Mutating a nanobody against a clostridial thioredoxin reductase

The surface this nanobody covers on thioredoxin reductase from Clostridia has two neighboring parts: a set of strands displaying hydrophobic side chains, and a loop that runs into a short helix. At the start, CDR2 and nearby framework residues lie over the strands, CDR1 meets the loop and helix, and CDR3 reaches both parts. All structures and outcomes here are computed, and none has been checked by experiment.

Target sequence: MTDIVIIGGGPAGISAALTAAQRGKTSVIITSAPEDSLLWKAEKIDNYPGLPGITGKDLIAVLTKHAEGVGVKFIRGKALSIIPMGNRFGVSVGMDFVDCGAVILATGVARGKAFPGEKEFLGAGVSYCATCDGMLYREKNIAVIGLSAEAPEEAEFLRSIGCNVEYFDGKRAKKYEIKGAERVESLTADGESYPVDGVFILRAGVAPDTLLPGLETDKGHIRADAEMATNIPGVFAAGDCIGAPYQVPKAAGEGNIAGISAARYVESRAGE

Starting nanobody: EVQLVESGGGLVQAGGSLRLSCVASGINFKFTGHAWYRQPPGNERDWVATIILVERIDADSVKGRFTVSRDNAKNTLYLQMNSLEPEDTATYYCWDNTAGIWGQGTLVTVSS

Numbering runs sequentially along each chain, without an antibody numbering scheme. Mutations are always in the binder, and each variant is built on and compared with the incumbent, the best design so far.

Variant 1. N28H/E55D changes binder N28 in CDR1, which grazes target G123, A124 and R183, and E55 in CDR2, which rests against target F97. The pair is predicted to bind more loosely than the incumbent and is dropped. The variant cannot be placed reliably on the target, so contacts offer no explanation.

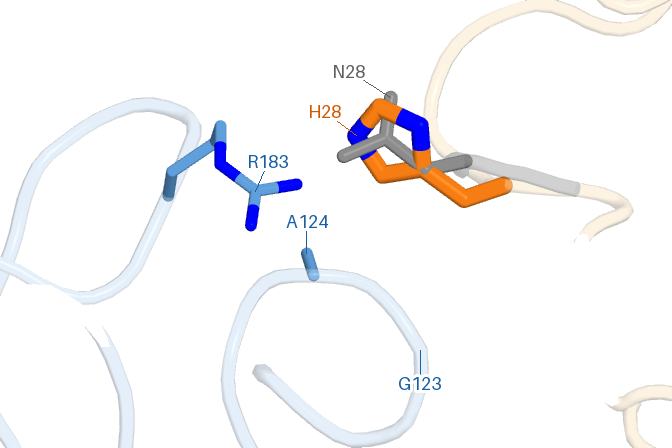
N28H near target G123, A124 and R183, with the variant laid onto the earlier pose; close-ups show old side chains gray, new ones orange and target residues blue. Throughout, dashed lines are the polar contacts of just the one model drawn; the text follows the consensus of the predictions, so the two can differ.

Variant 2. E55Y alone replaces the glutamate beside target F97. It greatly improves the modelled grip and becomes the incumbent. Y55 lies against both D96 and F97 of the target, although contacts from binder F31 to target C132 and binder I52 to target I83 drop out. A ring probably covers the phenylalanine better, and it removes a negative charge near the aspartate.

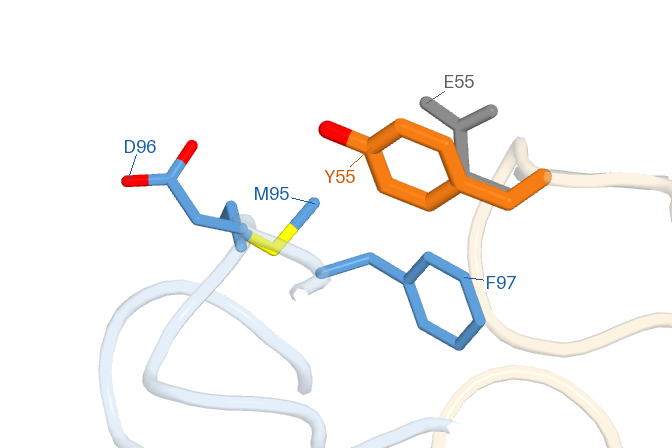
E55Y with target M95, D96 and F97.

Variant 3. Y55I exchanges the tyrosine over target D96 and F97 for a branched aliphatic residue. This appears to impair predicted binding severely, and Y55 stays. No dependable pose emerges to inspect, but the result suggests that hydrophobicity alone is insufficient here.

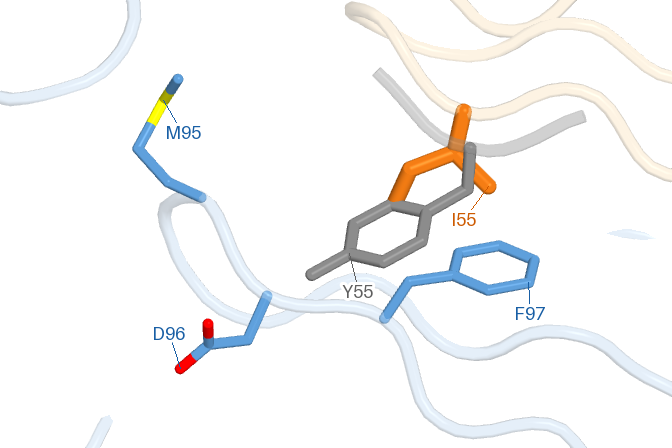
Y55I with target M95, D96 and F97.

Variant 4. L53R/G100N alters binder L53 in CDR2, which touches target M95, and G100 in CDR3, which only brushes target P213. The pair renders the binder much weaker in the prediction and is discarded. R53 contacts target C132 instead, N100 settles against P213, and binder N97 loses its hydrogen bond to the backbone of target I82. That loss or the new charge could be responsible.

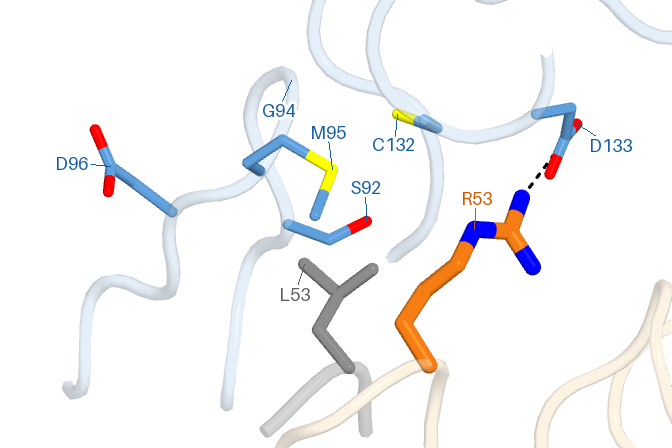
L53R with target S92, G94, M95, D96, C132 and D133.

Variant 5. G26F/N28I changes two CDR1 residues: G26 skims target G123 and A124, while N28, in the incumbent, hydrogen-bonds to the backbone of G123. Predicted binding is tighter, and both mutations are carried forward. F26 leans on target A124, I28 has no consistent partner, and binder F29 gains contacts with target G123, G125 and S127. CDR1 may be reseating along the target loop, though neither mutation can be credited separately.

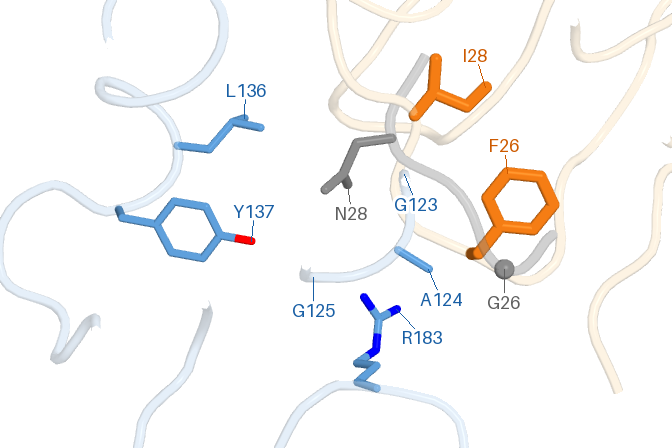
G26F/N28I with target G123, A124, G125, L136, Y137 and R183.

Variant 6. F31M/L53R replaces binder F31, now nestled among target L80, S127, C129 and C132, and L53, now touching target M95 and C132. The computed grip loosens sharply, so the incumbent stands. M31 keeps only C132 and R53 only M95, while binder Y37 gains a hydrogen bond to the backbone of target P84. Methionine may fill the ring's space poorly, but the arginine could equally explain the loss.

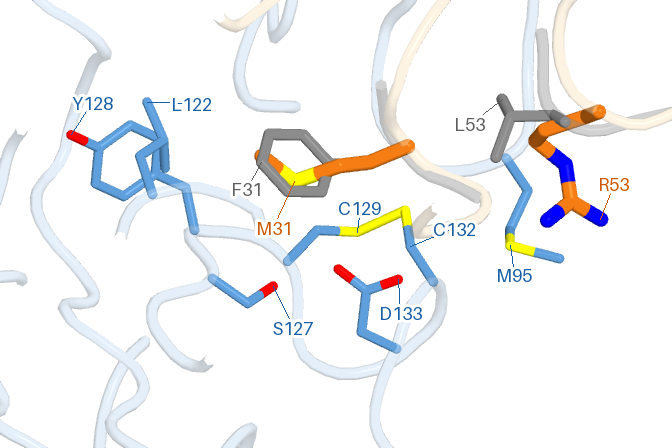
F31M/L53R with target M95, L122, S127, Y128, C129, C132 and D133.

Variant 7. I57Y enlarges a CDR2 residue that sits against target M85 and F97. It appears to weaken modelled binding considerably and is rejected. Y57 keeps both partners, but binder F26 loses target A124, and F29 loses target G125 and Y137. The extra bulk may shift the nanobody enough to disturb CDR1.

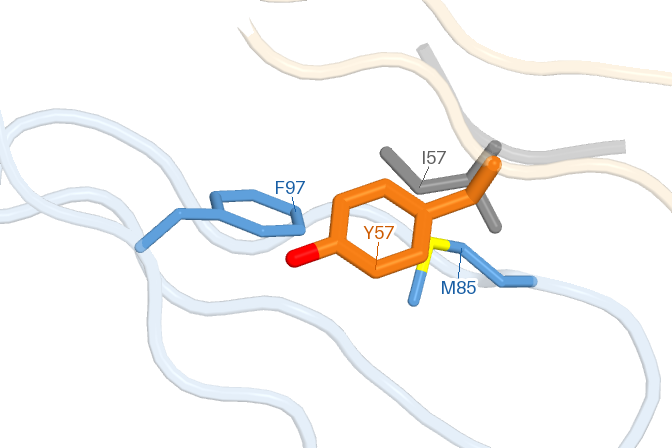
I57Y with target M85 and F97.

Variant 8. I52H replaces the CDR2 isoleucine that lies against target I83 and F97. It makes the binder far less potent in the prediction, so I52 remains. H52 retains both neighbors and adds target S92. Burying a polar ring between hydrophobic side chains probably costs more than the added contact returns.

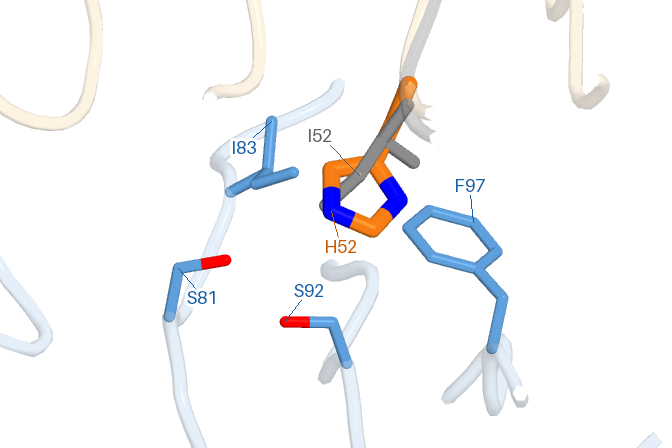
I52H with target S81, I83, S92 and F97.

Variant 9. I52H/N97H repeats that mutation and also changes binder N97 in CDR3, which hydrogen-bonds to the backbone of target I82 and touches I83. Predicted binding is much looser, and neither is kept. H52 hydrogen-bonds to target S92, while H97 keeps the old contacts, bonds to the backbone of target L211 and reaches L212 and P213. Binder K30 loses its backbone hydrogen bond to target D133, and F31 loses target S127. I52H is costly by itself, so the effect of N97H is unclear.

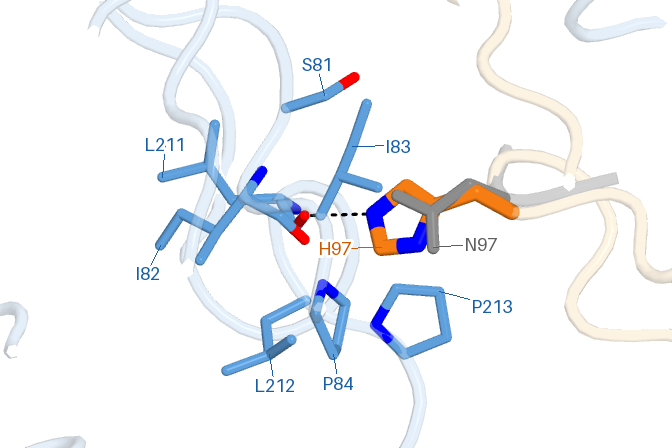
N97H with target S81, I82, I83, P84, L211, L212 and P213.

Variant 10. F26M/F29S removes two CDR1 rings: F26 touches target A124, and F29 spreads over target G123, G125, V126, S127, D133, L136 and Y137. The modelled grip improves, making this the incumbent. M26 reaches target A124 and E182. S29 forms a backbone-to-backbone hydrogen bond with target G123 and another hydrogen bond with D133, while binder W95 leaves target P213. Well-placed polar bonds may suit this loop better than broad coverage, although the two mutations are not tested separately.

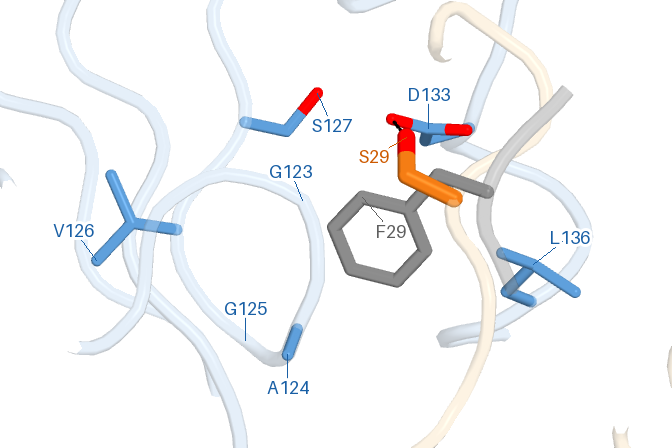
F29S with target G123, A124, G125, V126, S127, D133 and L136.

Variant 11. I52H/N97H is now applied to the new incumbent, where I52 still meets target I83 and F97, and N97 meets target I82 and I83. The pair appears to damage predicted binding heavily and is set aside. H52 adds target S92, H97 adds P213 and the L211 backbone bond, and binder T50 gains target M85. The remodelled CDR1 seems not to offset the likely cost of burying H52.

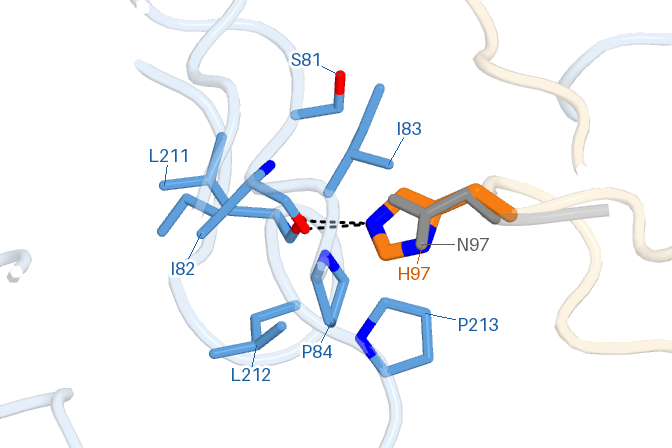
N97H with target S81, I82, I83, P84, L211, L212 and P213.

Variant 12. L53R/I57Y changes binder L53, against target M95 and C132, and I57, against target M85 and F97. Together they leave a much weaker predicted binder, which is dropped. R53 gives up C132 but hydrogen-bonds to the M95 backbone, Y57 extends to target D99, and binder T50 gains M85. The tyrosine's bulk may again contribute, but its share cannot be separated from the arginine's.

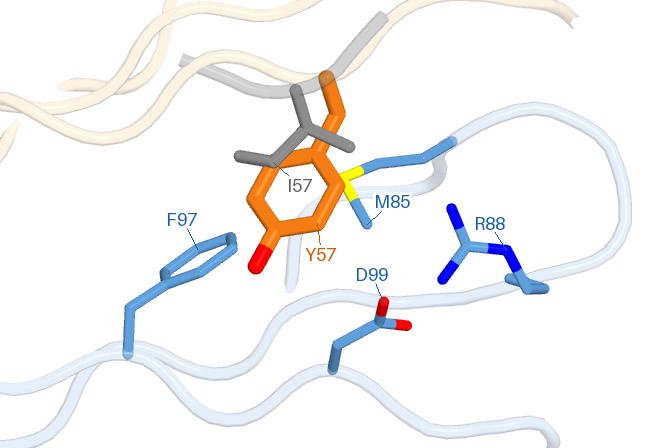
I57Y with target M85, R88, F97 and D99.

Variant 13. L53R alone replaces the leucine spanning target M95 and C132. Binding is expected to be far looser, and L53 stays. R53 keeps M95 and hydrogen-bonds to the backbones of target G94 and D96, but loses C132. Binder F31 also loses target C129, while W95 regains target P213. A long, charged side chain seems ill suited to these sulfur-containing neighbors, and could account for much of the loss in variants 4, 6 and 12.

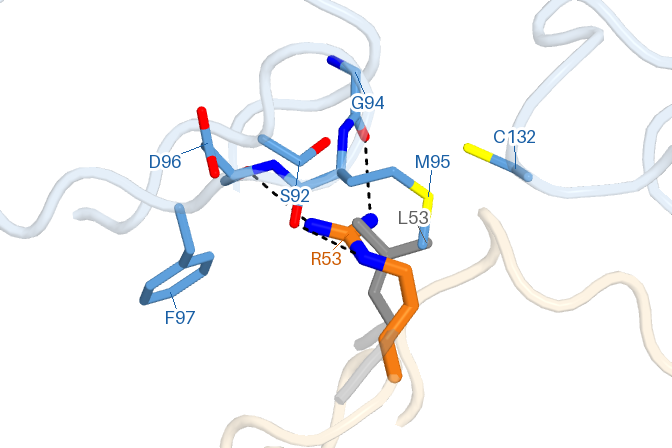
L53R with target S92, G94, M95, D96, F97 and C132.

Variant 14. L53R/N97H combines that change with replacement of the asparagine bonded to the backbone of target I82. The predicted grip weakens greatly, leaving the incumbent in place. R53 makes the same contacts as in variant 13, and H97 again adds target L211, L212 and P213. Those additions do not rescue the arginine, but neither does the result show that H97 is harmful by itself.

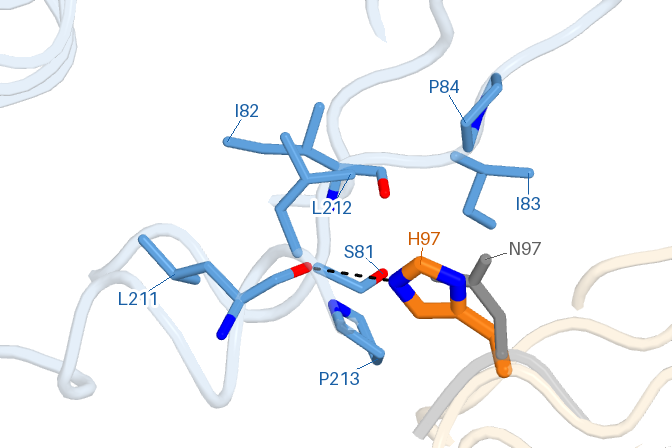
N97H with target S81, I82, I83, P84, L211, L212 and P213.

Variant 15. F31L/T98D changes binder F31, now surrounded by target L80, L122, G123, S127, Y128, C129 and C132, and T98 in CDR3, which touches target L122. The pair appears to reduce computed binding sharply and is rejected. L31 retains only L80 and C132, and D98 merely grazes the target. Binder M26 loses target A124 and S29 loses G123, though T50 gains M85. An underfilled pocket, a charge beside L122, or both may be responsible.

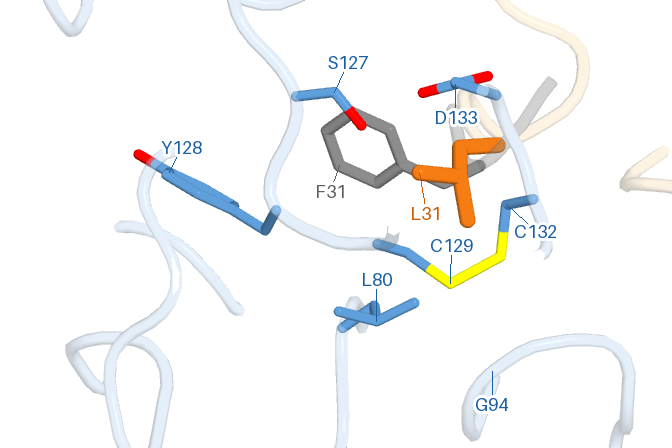
F31L with target L80, G94, S127, Y128, C129, C132 and D133.

Variant 16. Y55S/I57A shrinks binder Y55, over target D96 and F97, and I57, against target M85 and F97. The pair renders the binder less potent in the prediction and is not kept. S55 retains only F97, A57 only M85, and binder F31 loses target C129. Thinner coverage of the strands is the likely cause. The contacts do not explain why this loss is milder than those from Y55I or I57Y.

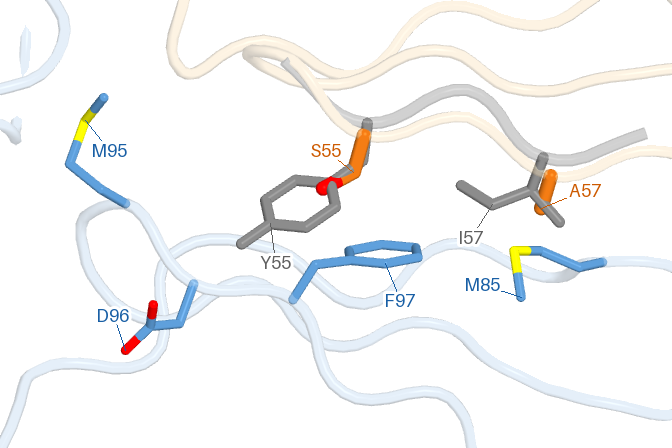
Y55S/I57A with target M85, M95, D96 and F97.

The best design overall is variant 10, which differs from the start by G26M/N28I/F29S/E55Y. Its interface is modelled with confidence, and it is predicted to bind far better than the starting nanobody.

Final nanobody: EVQLVESGGGLVQAGGSLRLSCVASMIISKFTGHAWYRQPPGNERDWVATIILVYRIDADSVKGRFTVSRDNAKNTLYLQMNSLEPEDTATYYCWDNTAGIWGQGTLVTVSS

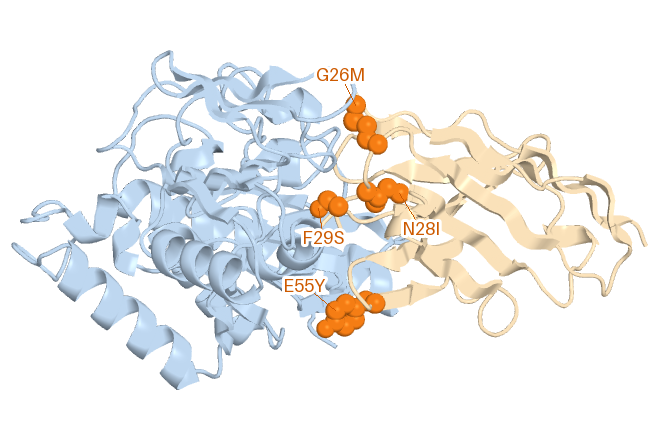
The whole final complex, with the target pale blue, the binder pale orange and side chains that differ from the start as orange spheres.

On the target's strands, the predictions favor a closely fitted, largely nonpolar cover. Tyrosine at binder position 55, over target D96 and F97, is the clearest single gain. Around it they favor medium-sized aliphatic residues: I52 against target I83 and F97, L53 between target M95 and C132, and I57 against target M85 and F97. Binder W47 also covers target M85 and G86, but is never varied.

Along the target's loop and helix, they favor M26 beside target A124 and E182, together with a small polar S29 that bonds to target G123 and D133. The K30 backbone also bonds to D133. Binder F31 fills the pocket around target C129 and C132, N97 holds the backbone of target I82, and T98 meets target L122. These last three are reasonable to keep, though each is changed only alongside another mutation.

The predictions argue most directly against histidine at binder position 52, arginine at 53, isoleucine at 55 and tyrosine at 57, and also against shrinking 55 and 57 together. On this target, they favor nonpolar side chains that fit the strands over extra hydrogen bonds from bulky polar replacements.